Scientist: The surface this binder covers is a stretch of helices on a YlbF family regulator from Streptococcus suis. The binder is a 65-residue minibinder.

Target: MELWKDAIYEVLRTFKSSDLMANYTLTLEAVKNDLKSKQLLDDYRRMGIDIRRREQFNKFVSEEEYRIYNEAAENLSQDNILTKFLEYDNQMVDFIEHLDKAIRNCIKEEFTTVYGDNQEQ

Starting design: ELDFDFFFILLEFNGPKNPREFIRLKPLYLVIFLVASGQDGSPEFEKALKEYLKAIKEELEEEAQ

Co-folded model of the target and the binder:
Amino acid sequence: MELWKDAIYEVLRTFKSSDLMANYTLTLEAVKNDLKSKQLLDDYRRMGIDIRRREQFNKFVSEEEYRIYNEAAENLSQDNILTKFLEYDNQMVDFIEHLDKAIRNCIKEEFTTVYGDNQEQ
Amino acid sequence: ELDFDFFFILLEFNGPKNPREFIRLKPLYLVIFLVASGQDGSPEFEKALKEYLKAIKEELEEEAQ
Repeated sequence: MELWKDAIYEVLRTFKSSDLMANYTLTLEAVKNDLKSKQLLDDYRRMGIDIRRREQFNKFVSEEEYRIYNEAAENLSQDNILTKFLEYDNQMVDFIEHLDKAIRNCIKEEFTTVYGDNQEQ
Repeated sequence: ELDFDFFFILLEFNGPKNPREFIRLKPLYLVIFLVASGQDGSPEFEKALKEYLKAIKEELEEEAQ
């Protein structure tokens, strides 16, 4: 009945030794050790945090500020080290989303079995 | 070396924007960060995993009403 919990630990163990984890770690270290790439990412993050905070509190953000932020995003995408890192960051997000759906489906099937409904979806 | 604040900030830019999903997924992201930093099996890891599983069960119980 709860064998899916053992499966979660097995997936996490496999993930820990995966190519995705290795490449994410390696590319993140490359970003941290390159002054230009790190500065570009830090600047982009600061702008994003500021804009998001102002939006959260319904404060004005000008079109020029959005333009500068979009330019910073383009600068990130042109940096080879950052581009490789962001590719693996996107893959990490995809992995987490798939893991979440898989775990939710397992618990949903267990929950449906307890209440007497079997539905495949 | 992975940084929890760095990991969280990237989640805000590349992760889910749905407030319900963000609340549910936040402890899962912490689980993944703790695995990545070699802290799988720690008390923090077990707590985050329990919080994630609890959030799913609560969501499913609400759907079953």

What holds them together at the outset?

Colleague: Structures and binding effects here are all computed, not measured. The binder's second helix lies against target L12, F15, I96 and D100. Its third runs from target Y9 to I107 and F111, forming salt bridges with target R104.

Scientist: The first trial is F6Y+L28I+A36D. How does binding compare with the start?

Colleague: It is predicted to be worse. Binder Y6 gains a hydrogen bond to target D42, and binder D36 a backbone hydrogen bond with target K16. But the pose shifts, binder I28 loses target D100, and binder V35 leaves target F15 and K16. Those losses may outweigh the gains.

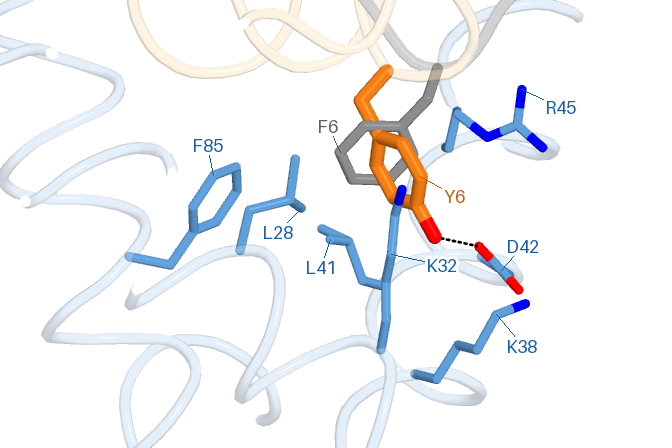
F6Y near target L28, K32, L41 and D42, with the old side chain gray, the new one orange and target residues blue. Throughout, dashed lines are the polar contacts of just the one model drawn; the text follows the consensus of the predictions, so the two can differ.

Scientist: Does binding get better or worse with E1M+K47D?

Colleague: Neither, the model suggests, so the start remains the best design so far. Binder position 1 only grazes target K32 either way, and position 47 has no lasting contact.

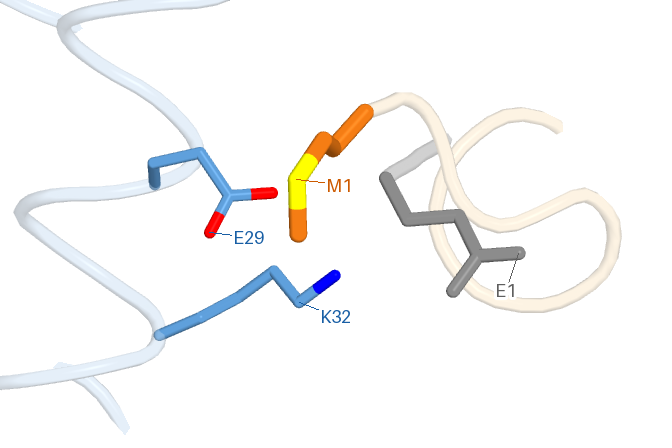
E1M beside target E29 and K32.

Scientist: Is I32L+V35R+Y52I beneficial, detrimental or neutral?

Colleague: Highly detrimental in the prediction, with no reliable placement of the binder. The original I32 and V35 cover a hydrophobic patch around target F15, while binder Y52 hydrogen-bonds to target D100. Isoleucine cannot supply that hydroxyl, and arginine would bring positive charge near target K16, but the causes cannot be separated.

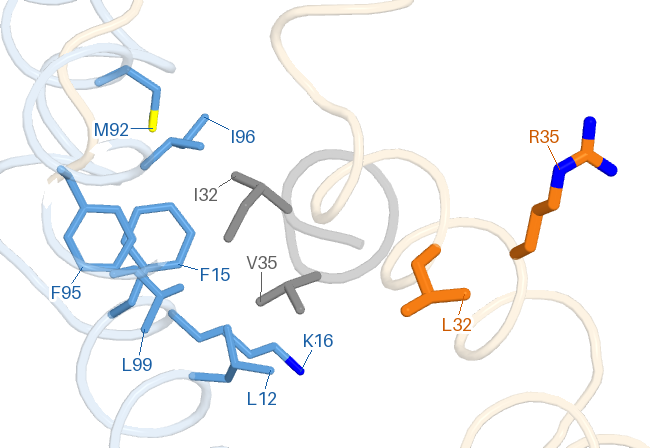
I32L and V35R laid onto the earlier design's pose, near target L12, F15, K16 and I96.

Scientist: Would ordering R24N+I32T give me a better binder?

Colleague: No, a worse one is expected. Binder N24 gives up arginine's salt bridge with target D100. Binder T32 still meets target F15 and I96, but offers a polar hydroxyl to nonpolar neighbors. The pose moves, and binder E63 loses its salt bridge with target R104.

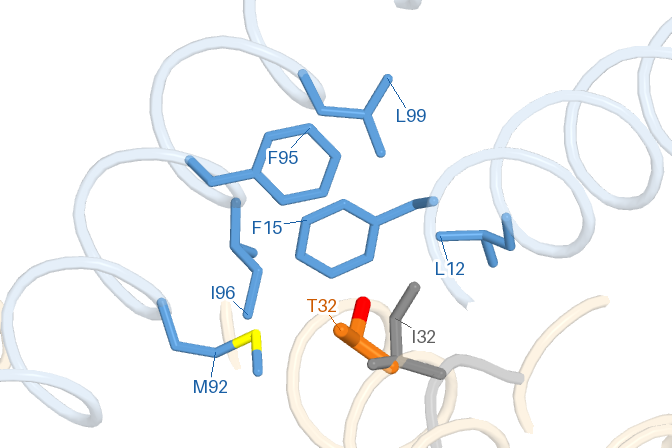
I32T beside target F15, F95 and I96.

Scientist: How does E1G+G15S compare with the best design so far?

Colleague: Predicted binding is comparable. Binder G1 makes a backbone hydrogen bond with target K32, and binder S15 brushes target R52. Contacts with target R104 and F111 are lost at the binder's far end, perhaps cancelling those gains.

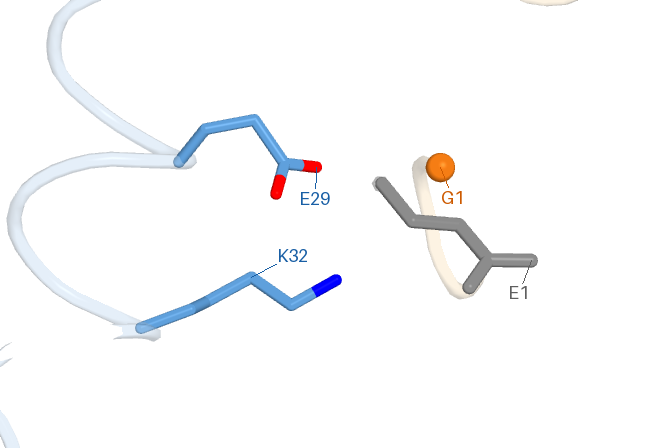
E1G beside target E29 and K32.

Scientist: Better or worse with L2F+L10F+S37N?

Colleague: Most likely neither, by the prediction. Binder F2 and F10 newly reach target T25 and D89, while binder N37 stays clear. These rings meet polar partners, which may offer little reward, and binder Y52 loses its hydrogen bond to the backbone of target D100.

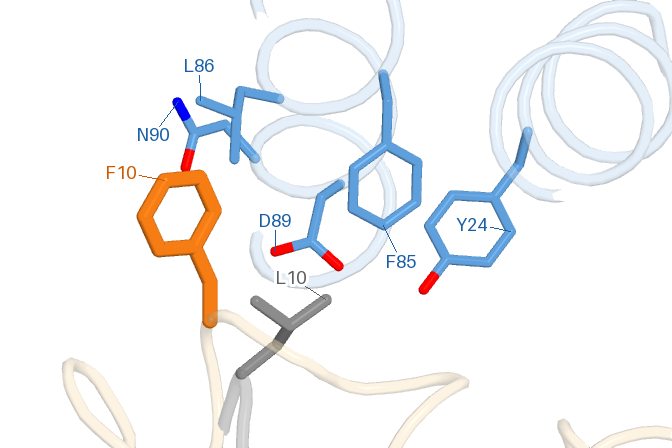
L10F near target F85, L86 and D89.

Scientist: Which label fits L28K+E46I+L53F?

Colleague: Detrimental, as modelled. Binder K28 gains a salt bridge with target E97, and binder F53 reaches beyond target W4 to K5 and I103. However, binder I46 cannot keep glutamate's hydrogen bond to target Y9. The pose also shifts, loosening the hold of binder R24, L25 and Y52 on target D100.

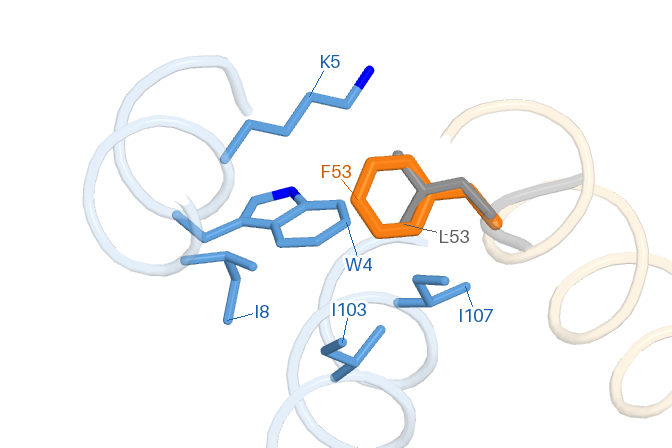
L53F near target W4, K5 and I103.

Scientist: Would V31E+D40N+L60Y be worth ordering?

Colleague: No, it is predicted to bind far worse, and its position on the target is uncertain. Binder E31 puts a charge where valine met target L12, and binder N40 removes the charge that paired with target K16. Binder Y60 adds bulk where leucine lay against target I107 and K108. Any of these could contribute.

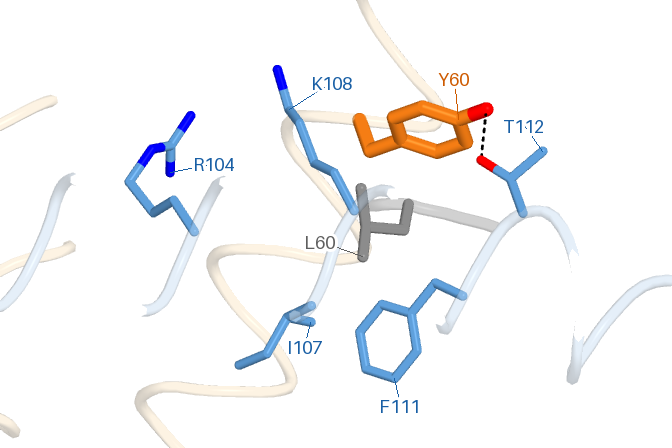
L60Y laid onto the earlier design's pose, near target I107, K108 and F111.

Scientist: How does binding compare after N14V+V35W?

Colleague: It is predicted to be far worse. Binder V14, like the asparagine, makes only glancing contact. Binder W35 spreads to target Y9 and R13 but leaves F15, and binder D40 loses its salt bridge with target K16. The large ring may crowd this spot.

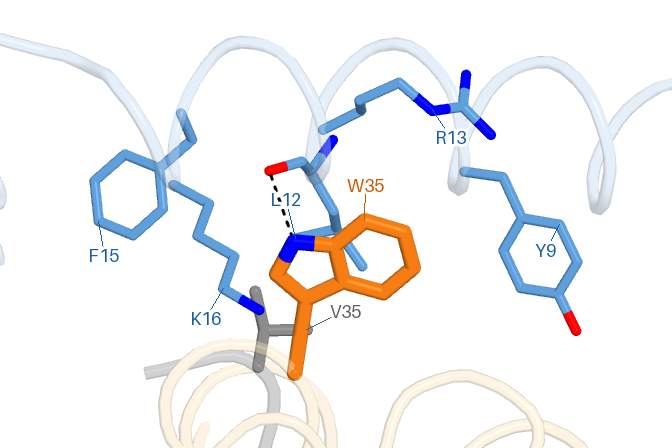
V35W among target Y9, L12, R13, F15 and K16.

Scientist: Which way does binding go with F7Y+F45L+E46Q?

Colleague: Worse, the model suggests. Binder Y7 gains contact with target Y24 and L28. But binder L45 loses the phenylalanine's packing against target Y9 and L12, and binder Q46 drops the hydrogen bond to that tyrosine. The weaker hold there is a plausible cause.

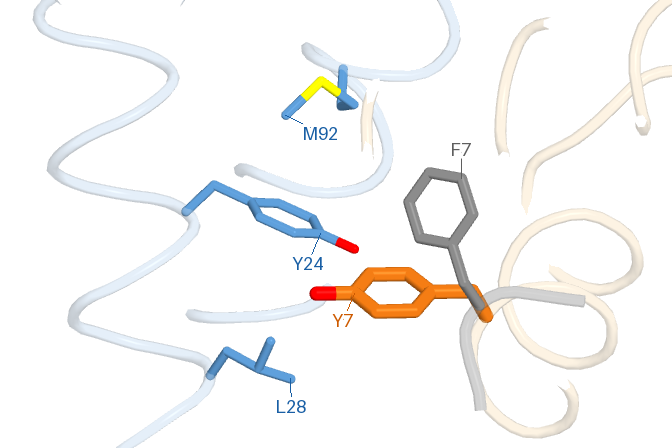
F7Y near target Y24, L28 and M92.

Scientist: Beneficial, detrimental or neutral for E1M+L10S?

Colleague: Beneficial in the prediction, and it becomes the best design so far. Binder M1 still only skims the target. Binder S10 hydrogen-bonds to target D89, where leucine had no stable contact, and binder E12 and F13 settle against target I49. Since E1M was neutral alongside K47D, the serine is the likelier contributor, its hydroxyl suiting a carboxylate.

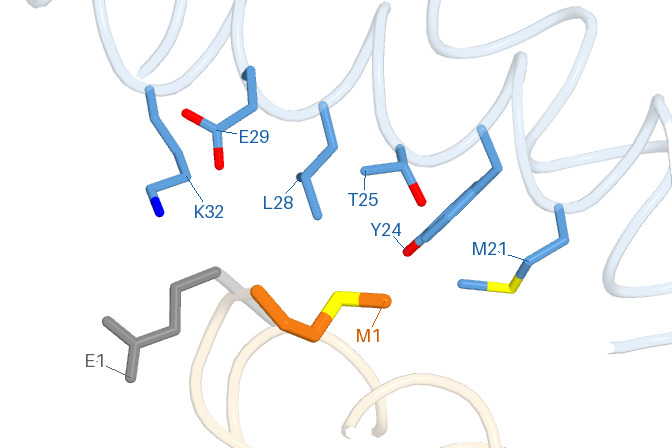
E1M near target L28, E29 and K32.

Scientist: Building on that, would ordering N14Q+A36V give me a better binder?

Colleague: No, a worse one is predicted. Binder V36 adds target F15 to alanine's contact with target M21, but the longer Q14 loses the asparagine's contact with target V93. Binder F13 also leaves target I49, so the first helix may sit less well.

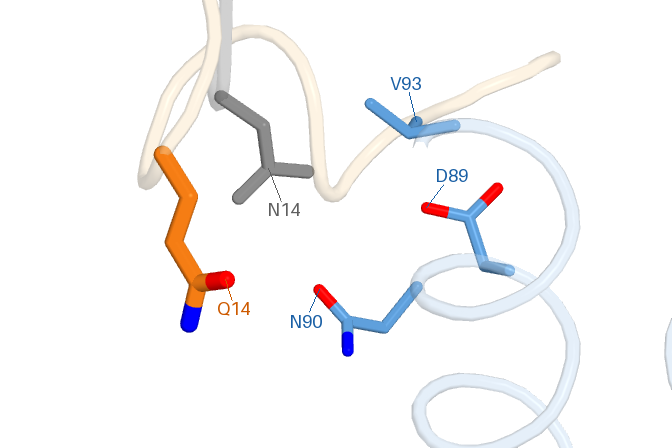
N14Q near target D89, N90 and V93.

Scientist: How does D40P+L53K compare?

Colleague: Its computed binding is worse. Binder P40 touches target Y9 but gives up the salt bridge with target K16. Binder K53 still meets target W4, though it brings a charge to a contact leucine made without one. Either could be costly.

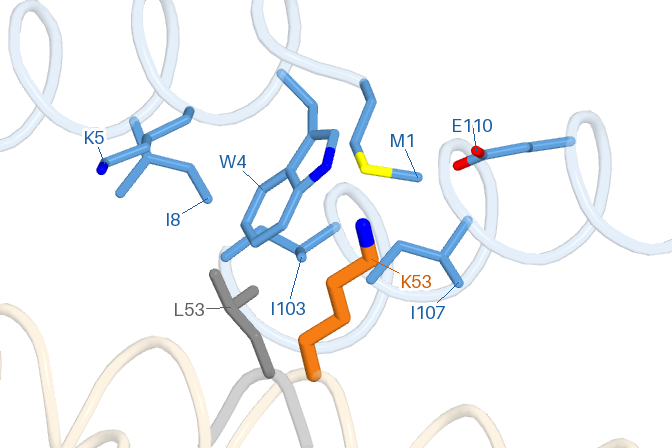
L53K near target W4, K5 and I8.

Scientist: With N14D+L25I, does the hold on the target improve or decline?

Colleague: It declines, going by the prediction. Binder D14 loses target V93, perhaps because its charge is unwelcome near target D89. Binder I25, branched closer to the backbone than leucine, now hardly reaches target D100.

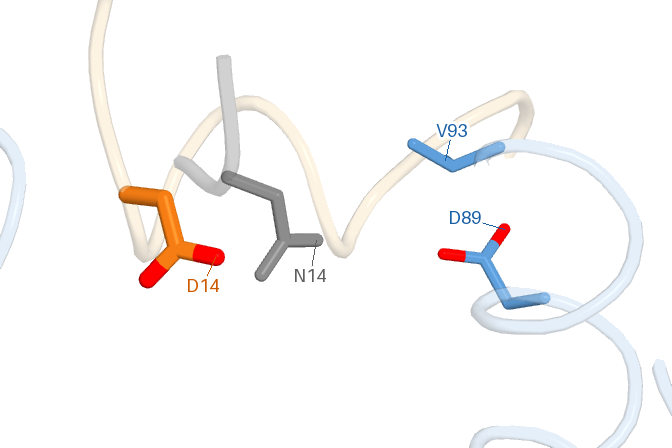
N14D near target D89 and V93.

Scientist: What label would you give F45H+E61M?

Colleague: Strongly detrimental, as computed. Binder H45 keeps target Y9 but loses L12, while binder M61 meets target F111 as the glutamate did. The first helix's contacts rearrange too. Both histidine and the earlier leucine lose target L12, suggesting that position 45 needs a large nonpolar ring, though neither is tested alone.

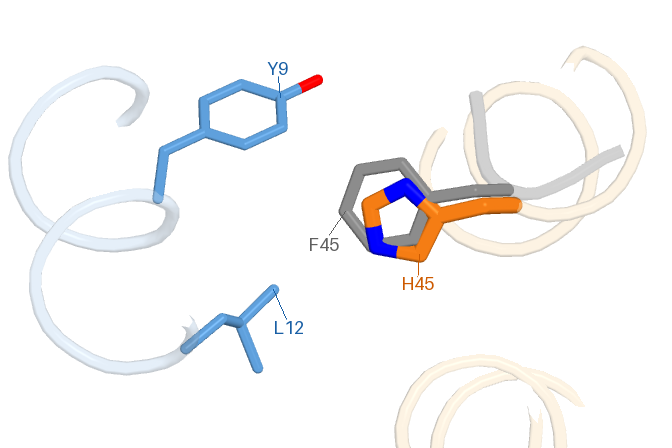
F45H beside target Y9 and L12.

Scientist: Would ordering F6Y+I9K+V35D give me a better binder?

Colleague: Yes, a better one is predicted, and it is now the best design so far. Binder Y6 keeps target L28 and L41 and adds a hydrogen bond to D42. Binder K9 extends from target R45 to I49. Binder D35 gives up target F15 but forms a salt bridge with K16, and binder D3 pairs with target K32. These polar pairings may explain the gain, but none is isolated, and F6Y also appears in the unfavorable first trial.

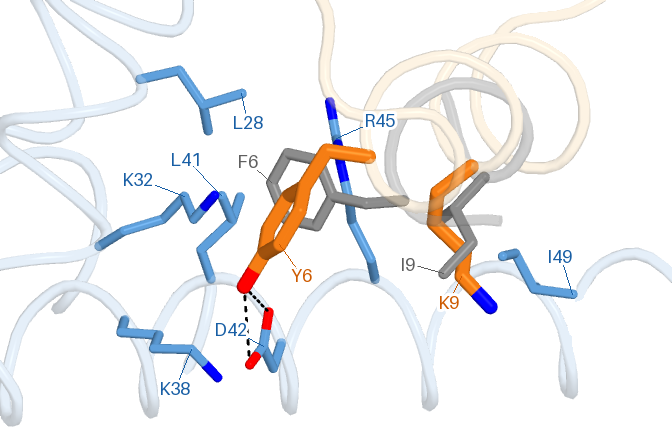
F6Y and I9K near target L28, L41, D42, R45 and I49.

Scientist: Against that design, how does L49A+K57R+E59K compare?

Colleague: Predicted binding is far worse, with no dependable arrangement of the complex. Binder A49 shortens a side chain that rested on target K5, while position 57 had no lasting contact. Binder K59 reverses the charge that paired with target R104, so repulsion is one possible cause.

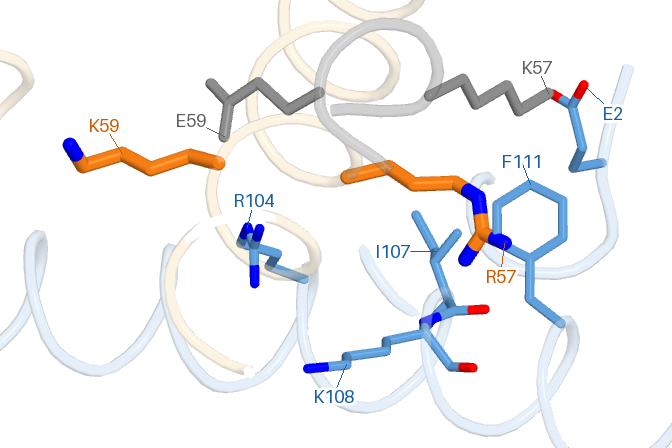
K57R and E59K laid onto the earlier design's pose, near target R104, I107 and K108.

Scientist: Better or worse with D35V+A36V?

Colleague: Worse, according to the model. Binder V35 regains target F15, and binder V36 goes from light contact to packing against target F15, M21 and Y24. Yet the salt bridges from binder D35 to target K16 and from binder D3 to target K32 disappear. The added nonpolar contact apparently does not compensate.

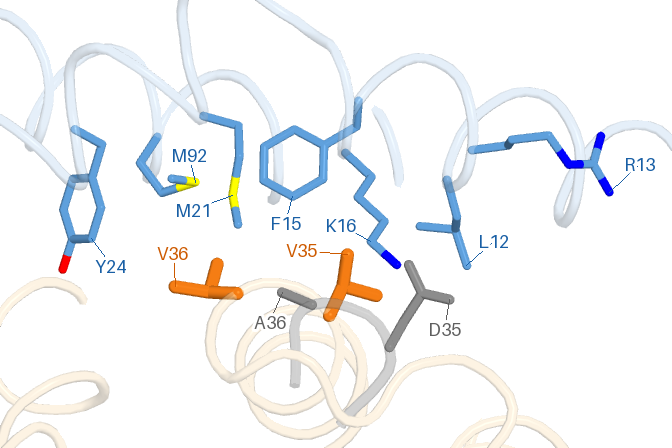
D35V and A36V near target F15, K16, M21 and Y24.

Scientist: And how would you label L25K+D35V+L53F?

Colleague: Detrimental, in the prediction. Binder K25 adds salt bridges with target E97 and D100, and binder F53 fills out the contact around target W4, I8 and I103. But binder V35 again forfeits the salt bridge with target K16, and binder E21 comes near the like-charged target E97. Both trials restoring valine fare worse, which supports aspartate without proving its role.

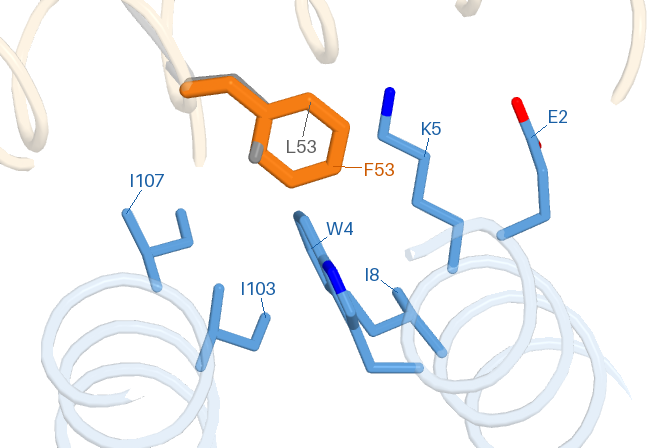
L53F among target W4, K5, I8, I103 and I107.

Scientist: Which design is best overall?

Colleague: The one carrying E1M+L10S and F6Y+I9K+V35D. It is predicted to bind far better than the start, with a confidently modelled interface.

Final design: MLDFDYFFKSLEFNGPKNPREFIRLKPLYLVIFLDASGQDGSPEFEKALKEYLKAIKEELEEEAQ

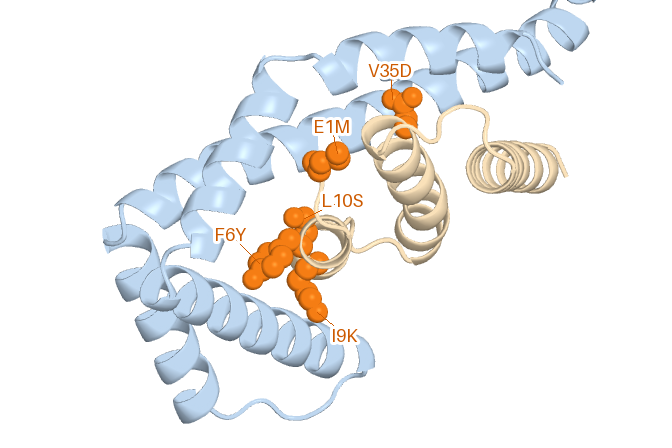
The whole final complex, with the target pale blue, the binder pale orange and side chains that differ from the start as orange spheres.

Scientist: So what does this target want from a binder?

Colleague: The predictions favor a nonpolar core with well-matched polar partners around it. Binder L28 and I32 cover target I96, with I32 also reaching F15. Binder F45 supplies a ring against target Y9 and L12, and binder I56 and L60 cover target I107. Target D100 is held by arginine at binder position 24, leucine at 25 and tyrosine at 52.

They also favor acidic side chains at binder 35 and 40 for target K16, at 46 for target K5 and Y9, and at 59 and 63 for target R104. On the first helix, the hydroxyls of binder Y6 and S10 suit target D42 and D89, and binder N14 keeps contact with target V93.

Most changes come in groups, so the cautions are inferences. The predictions argue against bulky or positive residues at binder 35, polar ones at 31 and 32, replacing the ring at 45, and removing or reversing established charge pairs. Extra contacts alone are a poor guide, since they often appear while existing ones are lost.